# Reshaping an antibody against Expansin-A21

The starting design is an antibody Fv that sits with its third heavy-chain loop, CDR-H3, against the expansin-like EG45 domain of Arabidopsis thaliana Expansin-A21.

Target sequence: EGACGYGDLNKHGYGLATAALSTALFNSGASCGACYEIMCSPNPQGCLSGSIKITATDLCPPGSAWCYLPNKHFDLSLPMFIKIAQVKAKMVPVRYRRVPCAKTGG

Starting design: VH: QVQLVQSGAEVKKPGASVKVSCKASGYTFTDYIMNWVRQATGQGLEWMGWIVPNHGEKGYAQKFQGRVTMTRNTSISTAYMELSSLRSEDTAVYYCARQGGRASSYEFEYWGQGTTVTVSS VL: QSVLTQPPSVSAAPGQKVTISCSGSSSNIGGSNVSWYQQLPGTAPKLLIYDNNRRASGIPDRFSGSKSGTSATLGITGLQTGDEADYYCGTYDYKTDISGVFGGGTKLTVL

All structures and binding outcomes here come from computation, not experiment. Residues are numbered sequentially along each chain.

Heavy G101 and A103 make backbone hydrogen bonds with target L78 and L76, while heavy R102 pairs with target D75. Heavy I33, W50 and V52 cover a hydrophobic patch at target L78 and V87, and heavy E57 hydrogen-bonds to the backbone of target V87 and K88. Light R54 forms salt bridges with target E1 and D58, as does light D97 with target K90.

Each step mutates the incumbent, the best design so far, and is compared with it.

## 1. What does heavy E57V do?

Predicted binding is far weaker, so the starting design stays. The glutamate lies along target Q86, V87 and K88, whereas the mutant cannot be placed reliably. Valine's side chain cannot accept hydrogen bonds from the target backbone, which probably removes an anchor.

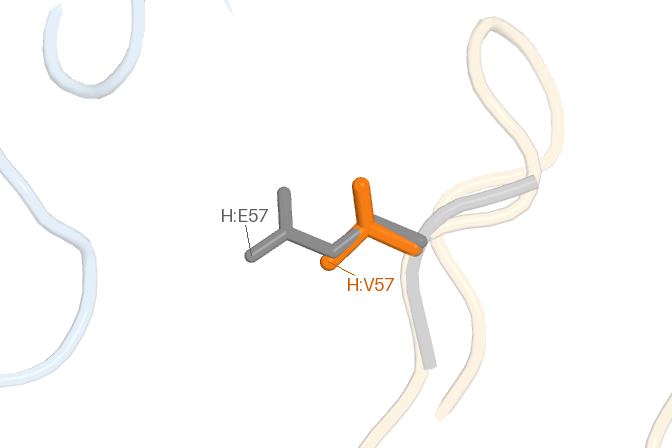
Heavy E57V, with the old binder overlaid on the new pose, the old side chain gray and the new orange; target residues, blue in close-ups, are too distant to appear. Only one of the repeated predictions is pictured each time, with dashes for its possible hydrogen bonds; the discussion ignores those that don't recur across predictions.

## 2. How do heavy H55N and light S99P fare?

The pair is predicted to stabilize the complex and becomes the incumbent. Heavy 55 grazes target I82 before and after, and light 99 gives up a faint contact with target K90.

The pose shifts, bringing light D51 against target P61, heavy R102 against target L76, and light G31 into a backbone hydrogen bond with target A65. The benefit may lie in this repositioning, though neither mutation can be credited alone.

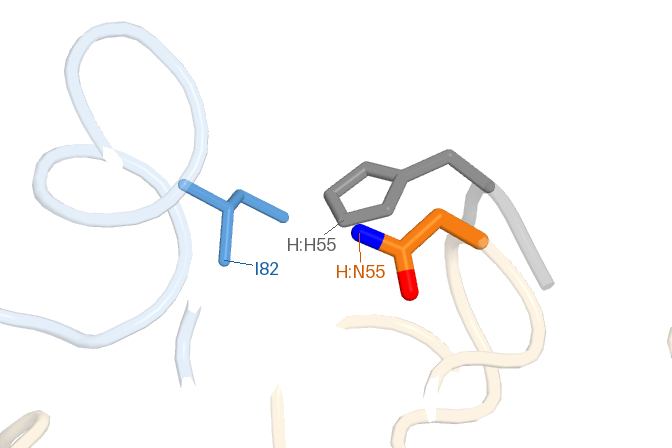
Heavy H55N beside target I82.

## 3. What happens with light D51E?

This variant is predicted to bind worse and is dropped. Glutamate keeps the charge but is one carbon longer, and the contact with target P61 disappears. The shifted pose loses the bond to target A65, although heavy D31 gains a salt bridge with target K83. The longer side chain may fit the previous arrangement poorly.

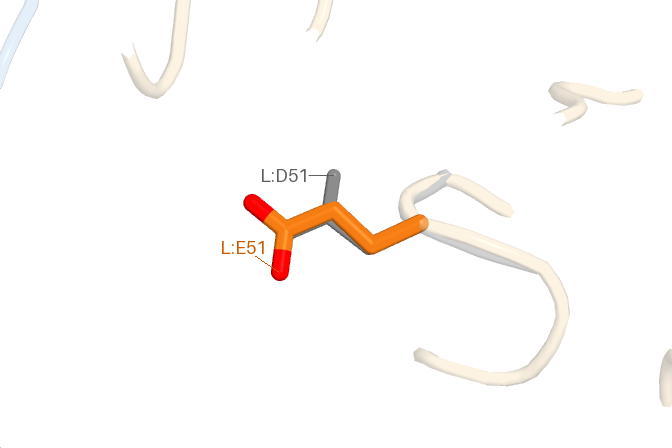
Light D51E, with the old binder overlaid on the new pose and no target residue near enough to draw.

## 4. What comes of heavy I33M/N55I with light D51H?

They are predicted to destabilize the complex severely, and the incumbent stands. Beforehand, heavy I33 rests on target L78, heavy N55 skims target I82, and light D51 meets target P61. No trustworthy pose emerges afterward, so the damage cannot be traced to one mutation.

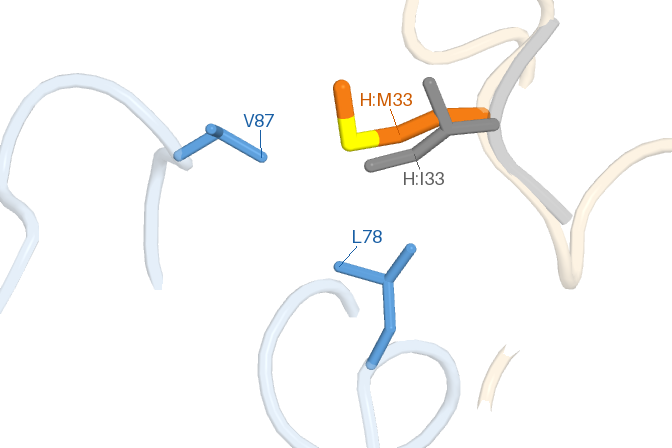
Heavy I33M near target L78 and V87, with the old binder overlaid on the new pose.

## 5. How does light G31L compare?

Predicted binding is about the same, so glycine stays. Its backbone bond to target A65 gives way to glancing contacts between leucine and target S64, A65 and W66. Light N52 gains a hydrogen bond to target G63, while light D97 loses its salt bridge with target K90. The loop seems to accommodate the bulk without profiting from it.

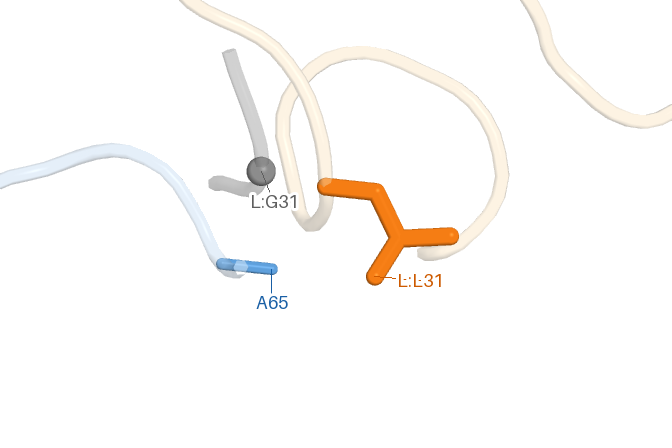
Light G31L beside target A65.

## 6. What does heavy D31Y/E57Q/E109Q change?

The design is predicted to bind far worse and is discarded. In the incumbent, heavy D31 touches target L16 and P79, heavy E57 holds the target backbone, and heavy E109 has no lasting partner. With all three charges removed, the pose is uncertain. Losing E57 is a plausible cause given step 1, but it is not isolated here.

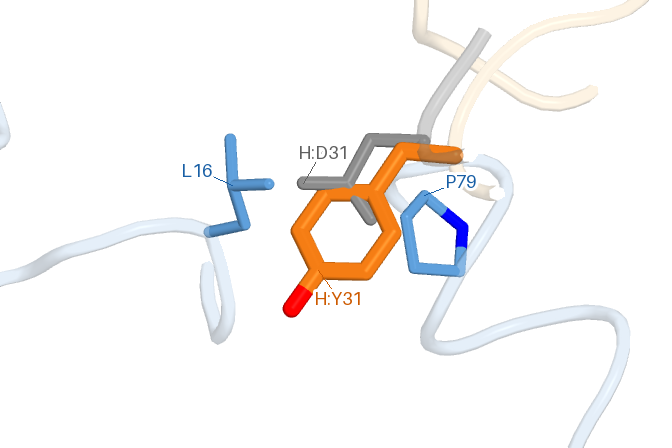
Heavy D31Y with target L16 and P79.

## 7. What about heavy R102K with light I98D?

Predicted binding is essentially unchanged, and neither mutation is kept. The arginine here pairs with target D58. In a shifted pose, lysine pairs with target D75 instead, keeping contact with L76 but not A20. Light 98 has no stable contact either way. Either positive side chain appears able to serve this acidic patch.

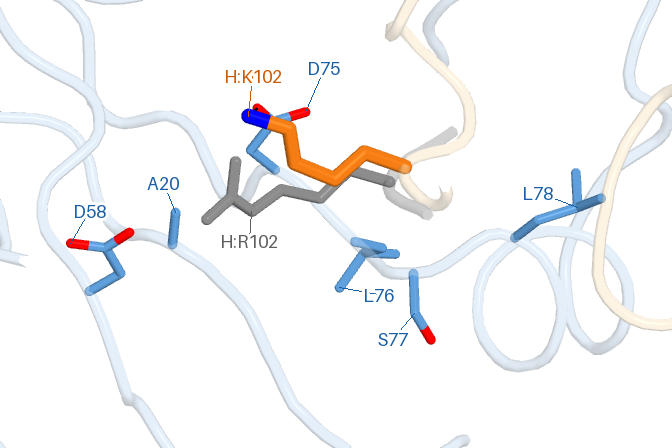
Heavy R102K among target A20, D58, D75, L76, S77 and L78.

## 8. Where do heavy E57D and light G31R lead?

They lead to weaker predicted binding, so the incumbent remains. Light R31 keeps the backbone bond to target A65 and adds packing there, but heavy D57 loses hold of target Q86, V87 and K88 as the pose moves. Aspartate has glutamate's charge on a shorter side chain, suggesting that reach matters here.

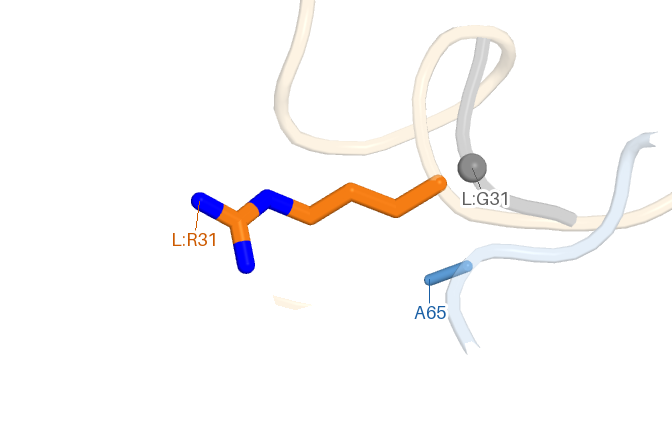
Light G31R next to target A65.

## 9. What is the effect of light P99D?

The mutant is predicted to bind better and becomes the incumbent. Proline has no persistent target contact, whereas aspartate forms a salt bridge with target K90. Light N33 also settles against target S64, though the contacts gained in step 2 with target P61, A65 and L76 are lost. The new charge pair is the likeliest source of the improvement.

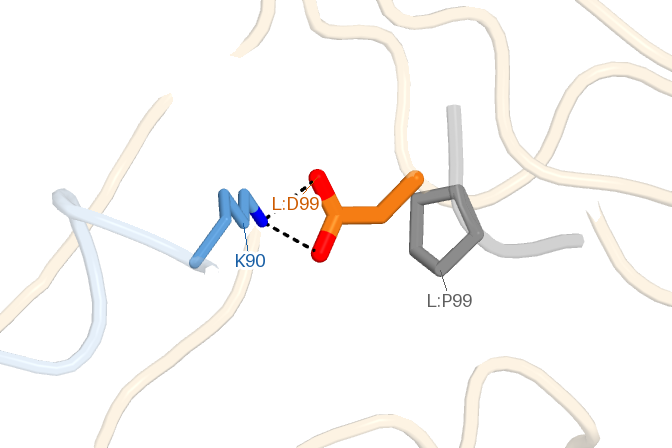
Light P99D with target K90.

## 10. How does heavy N54E combine with light G31R/N33D?

Predicted binding stays roughly level, and the set is left behind. Heavy 54 still rests on target I82, light R31 only brushes target A65 and W66, and light D33 adds a hydrogen bond to target S64. Meanwhile light D99 loses its salt bridge with target K90, so gains and losses may cancel.

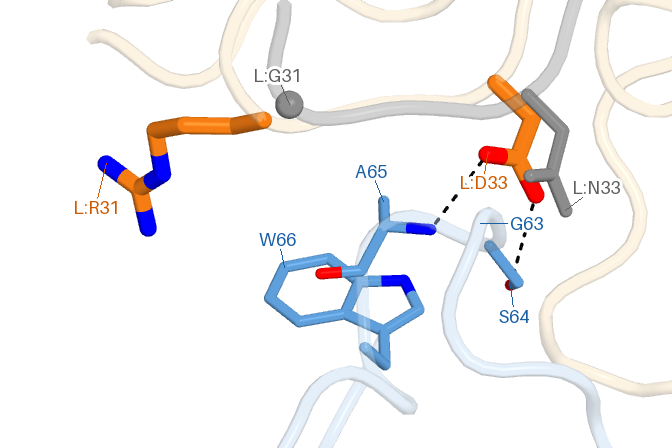
Light G31R/N33D with target G63, S64, A65 and W66.

## 11. What follows from heavy M34I/N54L/R102K?

This trio is predicted to destabilize the complex and is rejected. Heavy 34 still has no regular target contact, leucine keeps the contact with target I82, and lysine keeps the salt bridge with target D75. These local contacts do not explain the decline. Light D99 loses its bridge, but that also happens in step 10 without a net penalty.

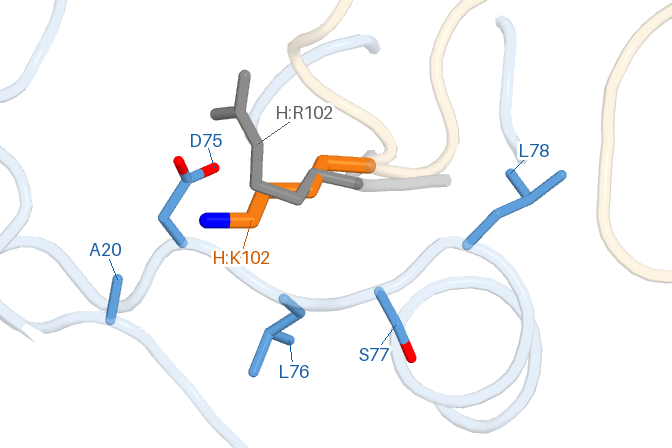
Heavy R102K with target A20, D75, L76, S77 and L78.

## 12. How do heavy W50L and light G31I/Y92W perform?

Predicted binding is much weaker, and the incumbent holds. Before the change, heavy W50 covers target V87 and K88, light Y92 lies against target K90, and light G31 grazes target A65. The mutant has no dependable placement. Resizing the two aromatic residues may spoil their fit, though the three effects cannot be separated.

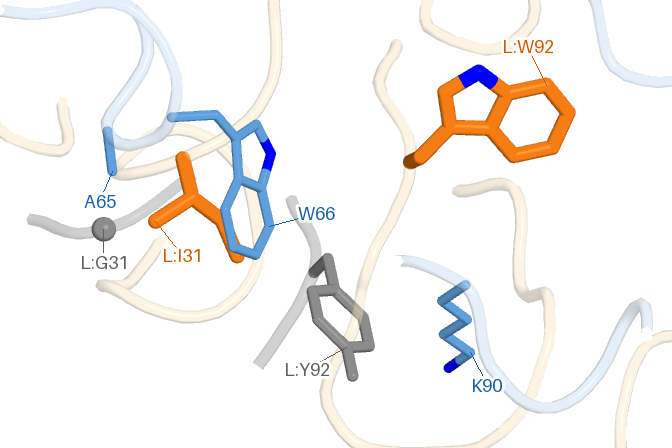
Light G31I/Y92W with target A65, W66 and K90.

## 13. What does light D97E bring?

It leaves predicted binding about where it was, so aspartate stays. A marginal contact with target K90 disappears, while hydrogen bonds form elsewhere with target L59, A65 and Y68 and some packing is lost. With light D99 already pairing with that lysine, light 97 may matter little.

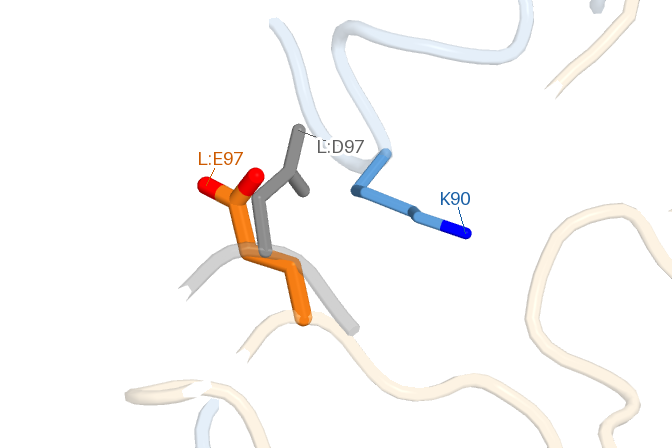
Light D97E near target K90.

## 14. What results from heavy N54E/Q99R with light G31R?

Predicted binding is slightly stronger, making this the incumbent. Light R31 turns a faint touch on target A65 into packing and a backbone hydrogen bond, and the backbone of heavy S104 bonds to target D75. Heavy E54 stays on target I82, and heavy 99 has no consistent contact before or after.

Two of these mutations also appear in step 10, but this time the light D99 salt bridge survives. That may help, although no single mutation earns the credit.

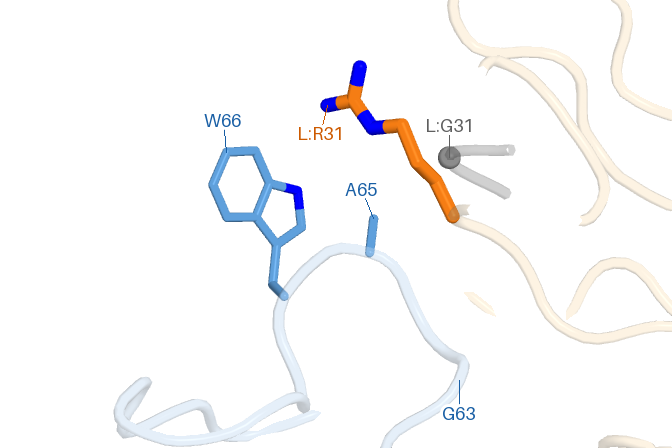
Light G31R with target G63, A65 and W66.

## 15. How does heavy V52Y/N55V turn out?

The pair is predicted to bind much worse and is not kept. Heavy V52 sits against target V87 and heavy N55 skims target I82, but the mutant yields no reliable pose. Tyrosine may be too large for the valine's space, though the second mutation could contribute.

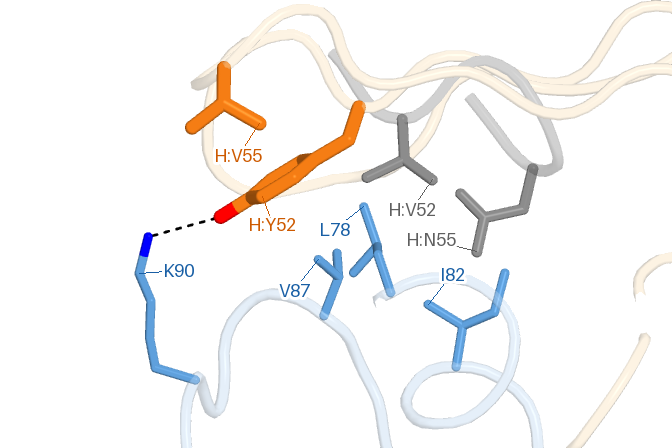
Heavy V52Y/N55V with target L78, I82, V87 and K90.

## The resulting design and what the target wants

The best design comes from step 14 and carries heavy N54E/H55N/Q99R and light G31R/S99D. It is predicted to bind far better than the start, with moderate confidence in the modelled interface.

Final design: VH: QVQLVQSGAEVKKPGASVKVSCKASGYTFTDYIMNWVRQATGQGLEWMGWIVPENGEKGYAQKFQGRVTMTRNTSISTAYMELSSLRSEDTAVYYCARRGGRASSYEFEYWGQGTTVTVSS VL: QSVLTQPPSVSAAPGQKVTISCSGSSSNIGRSNVSWYQQLPGTAPKLLIYDNNRRASGIPDRFSGSKSGTSATLGITGLQTGDEADYYCGTYDYKTDIDGVFGGGTKLTVL

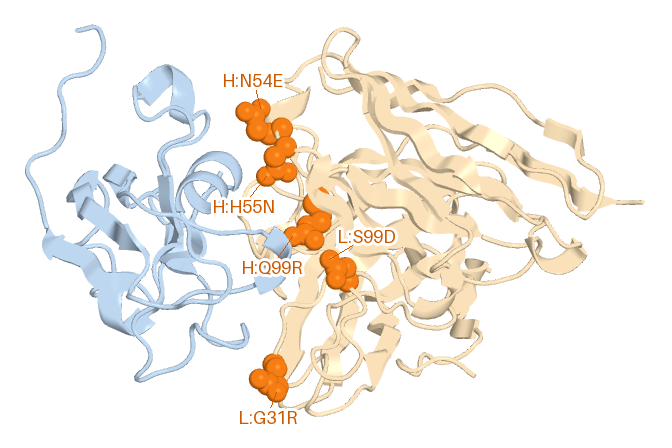
The final complex, with the target pale blue, the binder pale orange and side chains that differ from the start as orange spheres.

The predictions favor keeping the heavy-chain core. Glutamate at heavy 57 reaches the backbone of target V87 and K88, hydrophobic heavy I33, W50 and V52 cover target L78 and V87, and the CDR-H3 backbone pairs with target L76 and L78.

Around that core, they favor complementary charges: a positive residue at heavy 102 for target D58 and D75, and aspartate at light 99 for target K90, the only mutation predicted to help on its own. Light 31, beside target A65, tolerates glycine, leucine or arginine.

They argue against replacing heavy E57 or lengthening light D51. Changes to heavy I33, W50 or V52, or to light Y92, also look risky, although that evidence comes only from combined mutations.